How does an antibody grip a helical surface crowded with negative charge? At this site, aspartates and glutamates that are costly to pull out of water lie beside a modest hydrophobic patch of alanine, leucine and valine. The target is nitrogen fixation nifHD region GlnB-like protein 1 from Methanothermobacter marburgensis.

Target sequence: MKMIRAIIRPEKSEEVADALDDAGFPALTKIDVIGRGKQKGIRFDEIYYDEIPKTMMLIVVDDADAERVVLVISESGYTGKIGDGKIFISPVENAYTVRTREEGL

Starting antibody Fv: VH: QVQLVQSGAEVKKPGSSVKVSCKASGYAFKYYAISWVRQAPGQGLEYLGIIAIENGYTNYNEKFKGRVTITADKSTSTAYMELSSLRSEDTAVYYCARNYMAKDKIRITMDVWGQGTMVTVSS VL: DVVMTQSPLSLPVTLGQPASISCRSSQSLVDSRGRTLLYWFQQRPGQSPRRLIYKASKRDSGVPDRFSGSGSGTDFTLKISRVEAEDVGVYYCMQGISLTVTFGQGTKLEIK

Folding the sequences together gives this model.
């Protein structure tokens, strides 16, 4: 299993979620987050760091599906501008359903 | 940029065949489907069929079954539509359009369209 | 086959006035997961179709907010709150519930 954490623009959240649903991955968790980046250039002789609202989408899928999910998110979340976000992939050792105590997805 | 670029206009005689190409760029071609739609002059839109790129599954409009063949080449990111036994009423603009795929199921969305290919069938 | 019926087929409008296009399906367009698989397309003169609205009410990226879609089940409406000159063209509804895809007949929007 792979966990996919996609940090994307909040205004693209619905479009990305719809694209994932259309691709057969309707199960996801959304988390409101604050991202910090370094602003290029200096205005009034100051350097400052922007804190920017982002949406993190958390999705756990079988290994075979990870590439497809990453591509769906990257295409549907794309604007071509700085701040489109980043997608992180990590292994998941196991998952348990709280209600049933069953192992796996 | 997600884009579908189609082959150029064709003039054909009745009884012959035409093969229109649709080259995809800007996205992962193999994870989507390509549908074909035509529009006769002054008329509405008419669906021909669809191909799921990854597994090659096709579905055709029954009206055209037996005359239409839709194929794809993953290595060139290109889909093809071939229409055989051409008649004058097959004169139309032919469009390709992208559709989503859930794992083993096509999702008809037609979110991106090619520019169209004029096919003229005349004696 | 799912039959898609548009009305009106011809829609002359004065600039700046609202426009409304109806689409009716012969069966429900709601799938087993509750999604409404109804789509609206605009075809400007001499151009390929462009998708405006997906899943009955969701605007595609880059579509002006004067366009809105509504409806459920079998009855659907595309509205333009204030018609502009660039809105001239033919509008089609399409159902995506079946692989035998069908379109409405088209509604030609013209400026009076």
């Amino acid at each position: 299993m792979k966990m996919i954490r996609a940090i994307i623009r909040p205004e693209k959240s619905e479009e990305v979620a719809d694209a994932l649903d259309d691709a057969g991955f309707p199960a996801l968790t959304k988390i409101d987050v604050i991202g910090r980046g370094k602003q290029k250039g200096i205005r009034f002789d100051e350097i400052y760091y922007d804190e920017i609202p982002k949406t993190m989408m958390l999705i756990v899928v079988d290994d075979a599906d990870a590439e497809r999910v990453v591509l769906v998110i990257s295409e549907s979340g794309y604007t071509g501008k700085i701040g489109d976000g980043k997608i992180f992939i990590s292994p998941v050792e196991n998952a348990y359903t709280v209600r049933t105590r069953e192992e796996g997805l | 940029q997600v884009q579908l670029v189609q082959s150029g206009a064709e003039v054909k005689k009745p009884g012959s065949s035409v093969k229109v190409s649709c080259k995809a760029s800007g996205y992962a071609f193999k994870y989507y489907a390509i549908s074909w739609v035509r529009q006769a002059p002054g008329q509405g839109l008419e669906y021909l069929g669809i191909i799921a790129i990854e597994n090659g599954y096709t579905n055709y409009n029954e009206k055209f079954k037996g005359r239409v063949t839709i194929t794809a080449d993953k290595s060139t990111s290109t889909a093809y539509m071939e229409l055989s036994s051409l008649r004058s009423e097959d004169t139309a603009v032919y469009y390709c359009a992208r559709n989503y795929m859930a794992k083993d199921k096509i999702r008809i969305t037609m979110d991106v369209w090619g520019q169209g290919t004029m096919v003229t069938v005349s004696s | 086959d799912v039959v898609m019926t548009q009305s009106p087929l011809s829609l002359p409008v004065t600039l700046g006035q609202p426009a409304s296009i109806s689409c009716r399906s012969s069966q429900s367009l709601v799938d087993s997961r509750g999604r409404t698989l109804l789509y609206w397309f605009q075809q400007r003169p001499g151009q390929s179709p462009r998708r405006l609205i997906y899943k009955a009410s969701k605007r595609d990226s880059g579509v002006p907010d004067r366009f809105s879609g509504s409806g459920s089940g079998t009855d659907f409406t595309l509205k333009i709150s204030r018609v502009e000159a660039e809105d001239v063209g033919v509008y089609y509804c399409m159902q995506g519930i079946s692989l035998t895809v069908t379109f409405g007949q088209g509604t030609k929007l013209e400026i009076k």

All structures and binding effects here are computed predictions, not laboratory measurements. Numbering runs sequentially along each chain, without an antibody scheme. Each variant is built on the best design so far, called the reference, and compared with it.

If we introduce heavy-chain Tyr31→Phe / light-chain Lys58→Tyr, should we expect the binder to improve?

Result: No, expect a decline. In the reference, Tyr31 of CDR-H1 hydrogen-bonds to target Glu67 and rests against Arg68 and Leu71, while Lys58 of CDR-L2 forms salt bridges with target Glu14 and Asp18. The variant yields no reliable structure, but the missing hydroxyl and positive charge are both plausible costs.

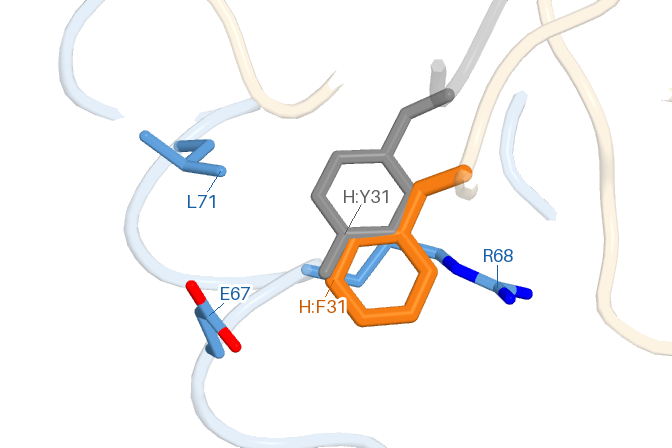
Heavy-chain Tyr31→Phe, with the old side chain gray, the new one orange, and target Glu67, Arg68 and Leu71 blue. Throughout, dashed lines are the polar contacts of just the one model drawn; the discussion ignores those that don't recur across predictions.

If we make heavy-chain Thr109→Asn / light-chain Arg35→Asn / light-chain Lys58→Gly, do we lose predicted affinity?

Result: Yes, predicted affinity falls. Thr109 of CDR-H3 only grazes target Asp22, but Arg35 of CDR-L1 pairs with target Asp21, and Lys58 with target Glu14 and Asp18. Neutral replacements cannot keep those salt bridges, which may explain the decline, though the new pose is uncertain.

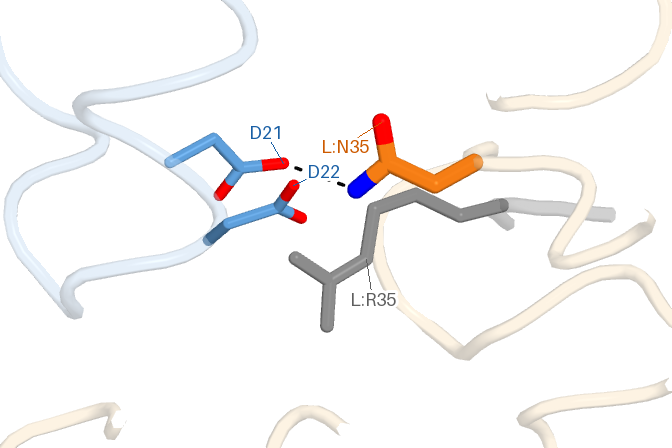
Light-chain Arg35→Asn beside target Asp21 and Asp22.

Is the heavy-chain Tyr32→His / heavy-chain Arg98→Asn / light-chain Arg33→Phe variant expected to bind less well than the reference?

Result: Yes, it is predicted to bind less well. Heavy-chain Tyr32 and Arg98 converge on target Glu75 with a hydrogen bond and a salt bridge, while light-chain Arg33 pairs with target Asp21. Each mutation disturbs a carboxylate's partner, but without a dependable structure we cannot see how the replacements sit.

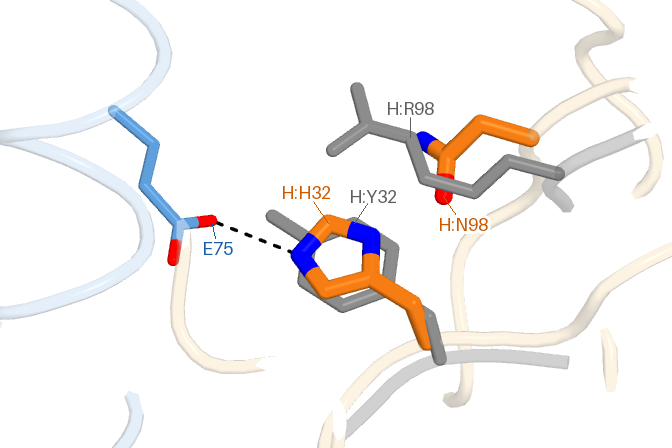
Heavy-chain Tyr32→His / Arg98→Asn around target Glu75.

Is the heavy-chain Ala28→Gly / heavy-chain Lys30→Arg / light-chain Tyr54→Arg variant predicted to bind more strongly?

Result: Yes, predicted binding is far stronger, and this becomes the reference. At light-chain framework position 54, a hydrogen bond to target Asp18 becomes a salt bridge. In CDR-H1, Gly28 gives up most of alanine's contact with target Leu71, and position 30 has no lasting contact before or after. Heavy-chain Met101 loses its backbone hydrogen bond to target Arg68, and light-chain Lys58 its bridge to target Glu14. A new positive charge against the acidic helix is the likeliest benefit, although it is not tested alone.

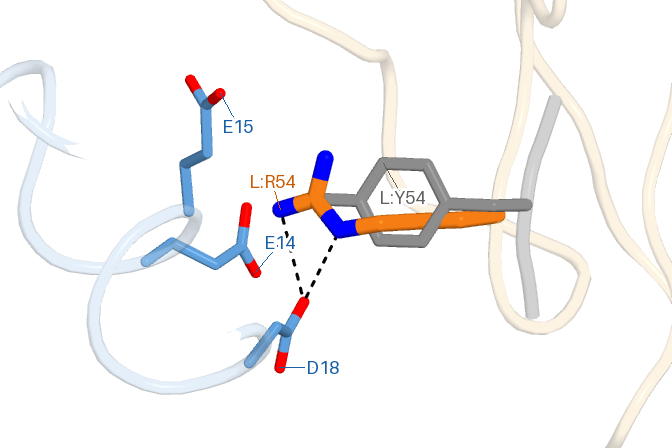
Light-chain Tyr54→Arg beside target Glu14, Glu15 and Asp18.

What happens to modelled affinity with heavy-chain Met101→Gln / Lys103→Phe / Arg107→Asn?

Result: Modelled affinity falls. These CDR-H3 residues only skim the target in the reference. Afterwards, Gln101 makes a backbone hydrogen bond to target Arg68, Phe103 brushes target Ala23, and Asn107 bonds to the backbone of target Asp22. These contacts do not explain the decline; removing positive charge near an acidic surface might.

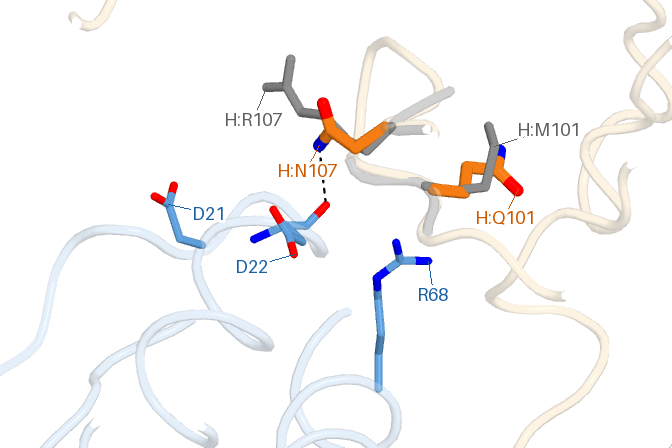
Heavy-chain Met101→Gln / Arg107→Asn with target Asp21, Asp22 and Arg68.

Should we expect an improvement from heavy-chain Tyr32→Trp / Met101→Ser / Ala102→Glu?

Result: No, expect a large decline. Tryptophan lacks the hydroxyl that Tyr32 offers target Glu75. Heavy-chain Met101 and Ala102 both lie lightly against target Asp22 and Ala23, where an added glutamate could be repelled. Both explanations are inferences, since no trustworthy pose emerges.

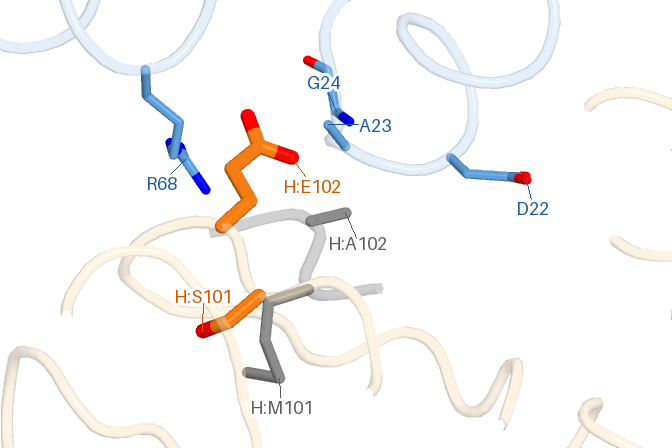
Heavy-chain Ala102→Glu / Met101→Ser near target Asp22, Ala23, Gly24 and Arg68.

If we make heavy-chain Asn55→Ser / Met101→Val, do we lose computed affinity?

Result: No, computed affinity is about the same, and the reference stays. Position 55 in CDR-H2 has no stable target contact either way, and Val101 grazes target Asp22, Ala23 and Arg68 much as methionine does. Heavy-chain Gln1 gains a hydrogen bond to target Tyr78, and light-chain Arg54 a bridge to target Glu14, without evident benefit.

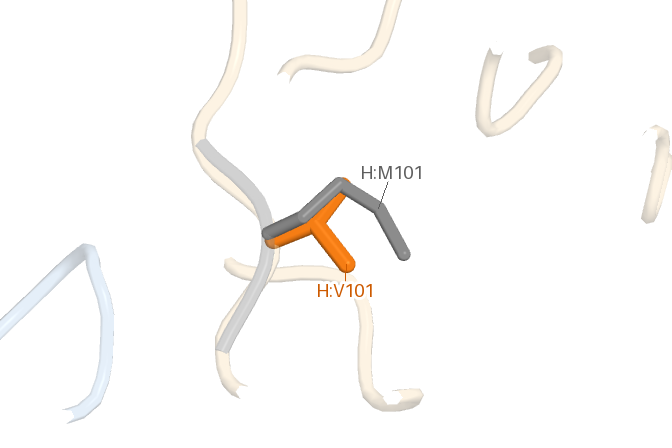
Heavy-chain Met101→Val, with no target residue near enough to draw.

Is the heavy-chain Tyr31→Gly / Tyr100→His variant expected to bind less well than the reference?

Result: Yes, predicted binding is far weaker. Glycine removes the whole side chain that meets target Glu67, Arg68 and Leu71. In CDR-H3, histidine puts a smaller, more polar ring where Tyr100 covers target Ala19, Asp22 and Ala23. Lost packing is a reasonable guess, though the variant cannot be placed with confidence.

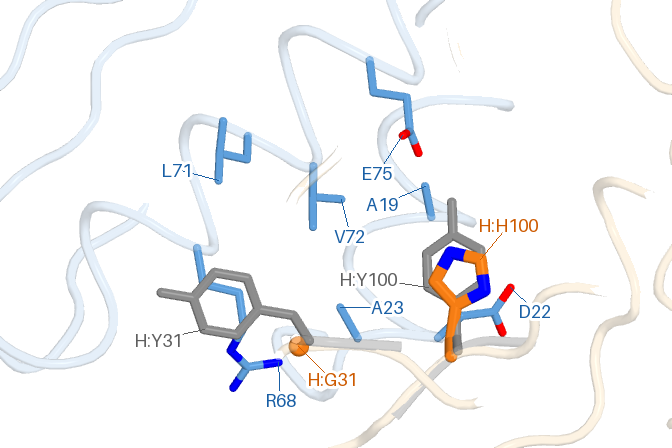
Heavy-chain Tyr100→His / Tyr31→Gly with target Ala19, Asp22, Ala23, Arg68 and Leu71.

Is the heavy-chain Gly26→Asn / heavy-chain Tyr100→Ile / light-chain Arg54→Tyr variant predicted to bind more strongly?

Result: No, it is predicted to bind much more weakly. Heavy-chain position 26 stays marginal to target Glu75. Ile100 still meets target Asp22 but gives up Ala19 and Ala23, while light-chain Tyr54 loses the salt bridge to target Asp18. New contacts from heavy-chain residues 101 to 103 apparently fail to compensate.

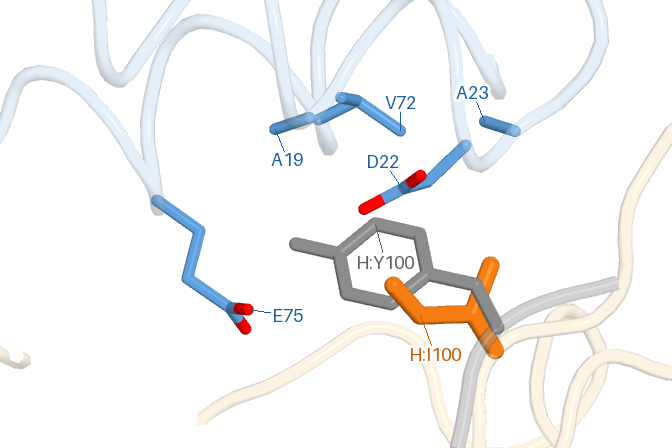
Heavy-chain Tyr100→Ile among target Ala19, Asp22, Ala23, Val72 and Glu75.

What happens to predicted affinity with heavy-chain Tyr100→Leu / light-chain Arg33→His?

Result: Predicted affinity falls sharply, and the pose is unresolved. Light-chain Arg33 only brushes target Asp21 and Pro26 in this reference, so suspicion falls on heavy-chain position 100. Leucine is hydrophobic, but its branched shape may not replace a flat ring across target Ala19, Asp22 and Ala23.

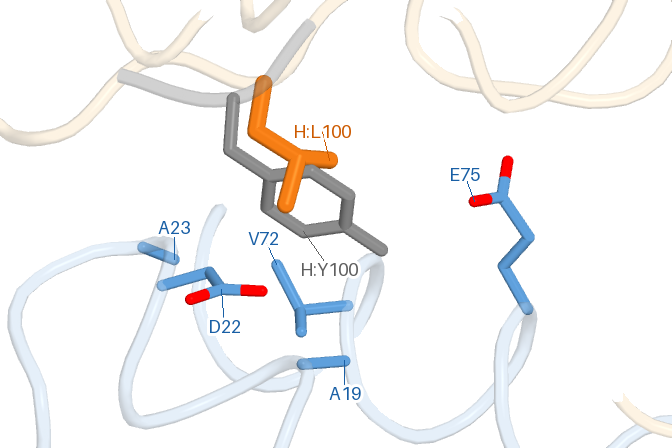
Heavy-chain Tyr100→Leu among target Ala19, Asp22, Ala23, Val72 and Glu75.

If we introduce heavy-chain Tyr32→His / heavy-chain Ala102→Arg / light-chain Arg54→Lys, should we expect improvement?

Result: No, expect a steep decline. With no credible structure, the reasons are tentative. Histidine may not reach target Glu75 as tyrosine does, and arginine adds bulk where alanine skirts target Asp22, Ala23 and Gly24. Lysine keeps the charge facing target Asp18 but lacks arginine's broad, hydrogen-bonding guanidinium group.

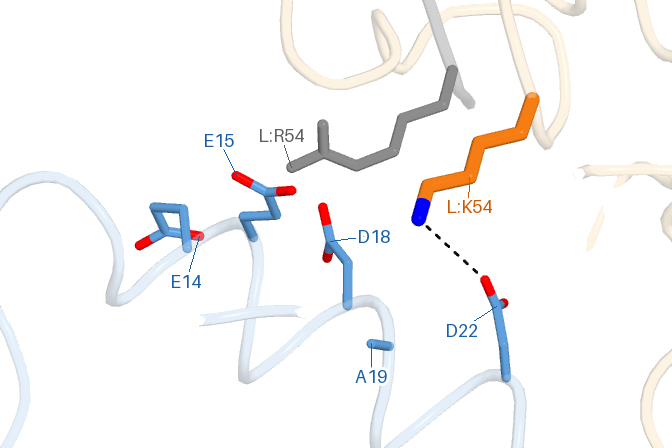
Light-chain Arg54→Lys with target Glu14, Glu15, Asp18, Ala19 and Asp22.

If we make heavy-chain Arg98→Asn / light-chain Arg54→Ile, do we lose modelled affinity?

Result: Yes, modelled affinity falls a long way. The salt bridges to target Glu75 and Asp18 vanish, and neither replacement holds a contact. The antibody shifts: heavy-chain Tyr100 leaves its patch, while heavy-chain Tyr27 and Arg30 find target Glu67. This suggests that one or both of the replaced arginines help set the binder's orientation.

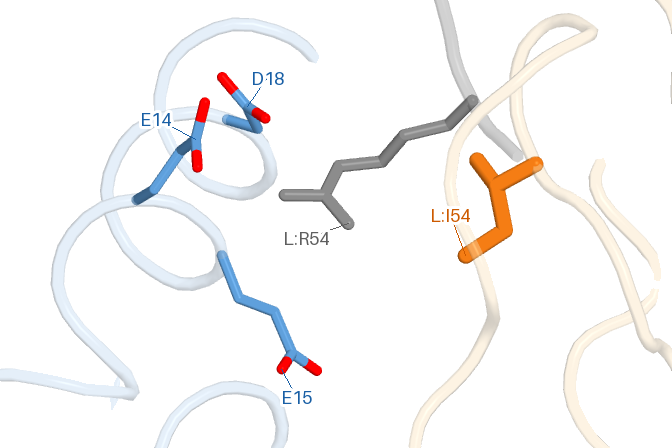
Light-chain Arg54→Ile with target Glu14, Glu15 and Asp18.

Is the heavy-chain Tyr27→Lys / heavy-chain Asn55→Ser / light-chain Thr100→Pro variant expected to bind less well than the reference?

Result: No, it is predicted to bind slightly better and becomes the reference. In CDR-H1, position 27 trades packing against target Glu75 for Leu71, plausibly through lysine's hydrocarbon stem. The other mutated positions, in CDR-H2 and CDR-L3, make no persistent contact before or after. Heavy-chain Tyr100 now also meets target Val72, and heavy-chain Thr109 settles against target Asp22, so the small gain may reflect a subtly different fit.

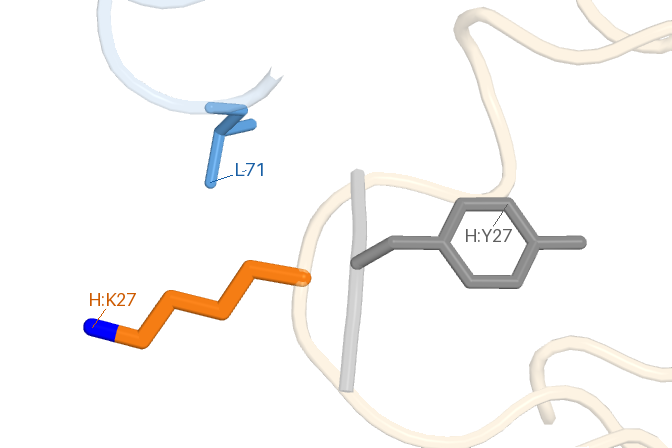
Heavy-chain Tyr27→Lys beside target Leu71, with the earlier binder overlaid on the variant's pose.

Is the heavy-chain Tyr31→Trp / light-chain Arg54→Ala variant predicted to bind more strongly?

Result: No, predicted binding is far weaker. Trp31 preserves packing against target Glu67, Arg68 and Leu71 but loses the hydrogen bond, and Ala54 abandons target Glu15 and Asp18. Heavy-chain Tyr100 takes over Tyr32's bond to target Glu75, and light-chain Lys55 picks up target Asp18, yet these seem poor substitutes for the original arrangement.

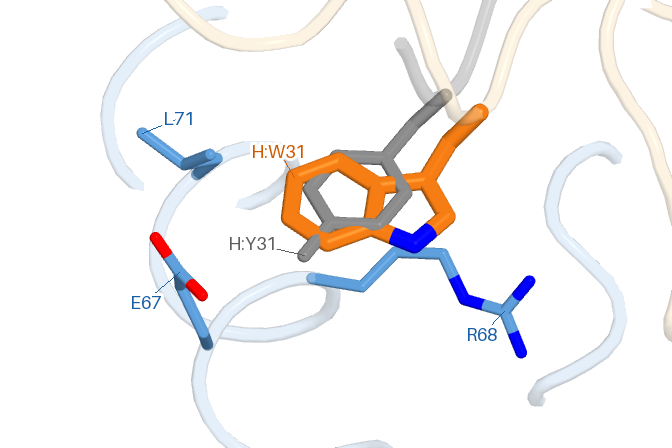
Heavy-chain Tyr31→Trp beside target Glu67, Arg68 and Leu71.

What happens to computed affinity with heavy-chain Met101→Val / light-chain Arg33→Gln?

Result: Computed affinity rises, and this becomes the reference. Val101 keeps methionine's backbone hydrogen bond to target Arg68, while Gln33 gives up arginine's packing against target Pro26. Heavy-chain Tyr100 also loses target Val72, so the contacts do not explain the gain. Valine's earlier neutral showing hints at a role for Gln33, but that was in a different background.

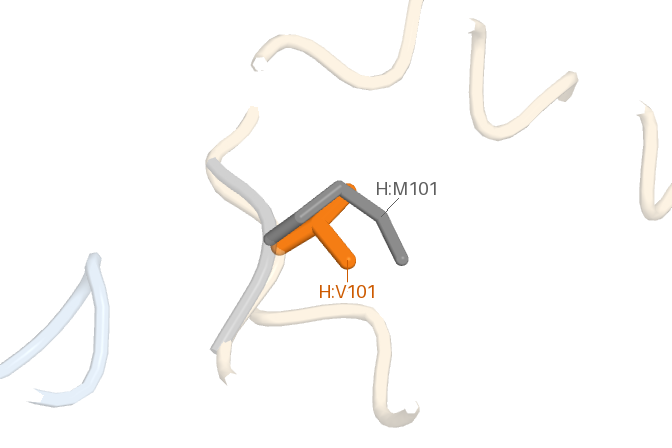
Heavy-chain Met101→Val, with no target residue close enough to show.

Should we expect heavy-chain Tyr100→Arg / Ala102→Lys to improve the binder?

Result: No, expect a decline. Arg100 keeps contact with target Asp22, trades Ala23 for Val72 and forms a salt bridge with Glu75. Lys102 presses against target Ala23 and Gly24, which alanine only grazes. The added contacts leave the decline unexplained, though they may not repay losing the ring and stripping water from new charges.

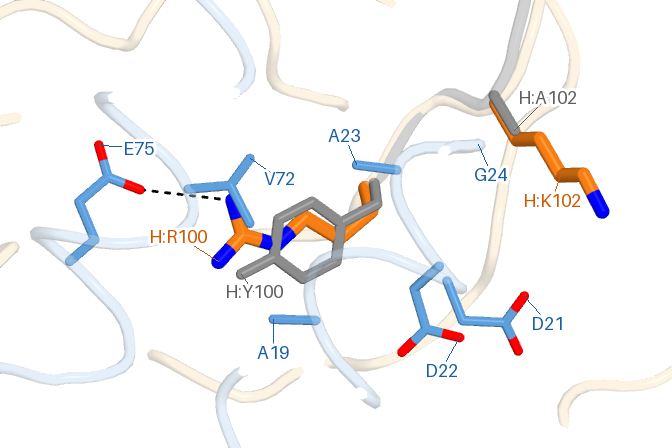
Heavy-chain Tyr100→Arg / Ala102→Lys with target Asp22, Ala23, Gly24, Val72 and Glu75.

The best design overall carries heavy-chain Tyr27→Lys / Ala28→Gly / Lys30→Arg / Asn55→Ser / Met101→Val and light-chain Arg33→Gln / Tyr54→Arg / Thr100→Pro. It has a confidently modelled interface and is predicted to bind far better than the start.

Final sequence: VH: QVQLVQSGAEVKKPGSSVKVSCKASGKGFRYYAISWVRQAPGQGLEYLGIIAIESGYTNYNEKFKGRVTITADKSTSTAYMELSSLRSEDTAVYYCARNYVAKDKIRITMDVWGQGTMVTVSS VL: DVVMTQSPLSLPVTLGQPASISCRSSQSLVDSQGRTLLYWFQQRPGQSPRRLIRKASKRDSGVPDRFSGSGSGTDFTLKISRVEAEDVGVYYCMQGISLPVTFGQGTKLEIK

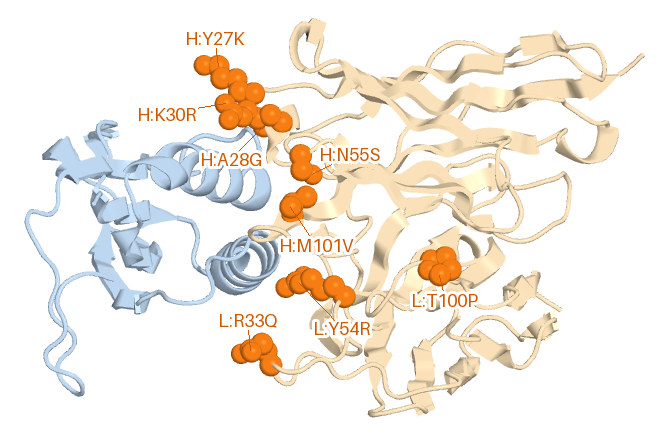
The final complex, with the target pale blue, the binder pale orange and side chains that differ from the start as orange spheres.

What does this target want from a binder? The predictions favor positive side chains placed directly against its carboxylates. Light-chain Arg35, Arg54, Lys55 and Lys58 line the helix bearing target Asp18, Asp21 and Asp22, while heavy-chain Arg98 holds target Glu75. Arginine at light-chain 54 has the strongest support: every variant replacing it, even with lysine, fares far worse.

They also favor tyrosines at heavy-chain 31 and 32, hydrogen-bonding to target Glu67 and Glu75, and at heavy-chain 100, packing over target Asp22 and Ala23. Heavy-chain 55 and 101 and light-chain 33 appear to have room for change.

Because mutations always come in groups, these preferences are inferences. Still, the predictions argue against replacing those tyrosines, neutralizing the central salt bridges, or putting a large charged residue of either sign at heavy-chain Ala102. Even on this acidic surface, positive charge seems to help only where it fits.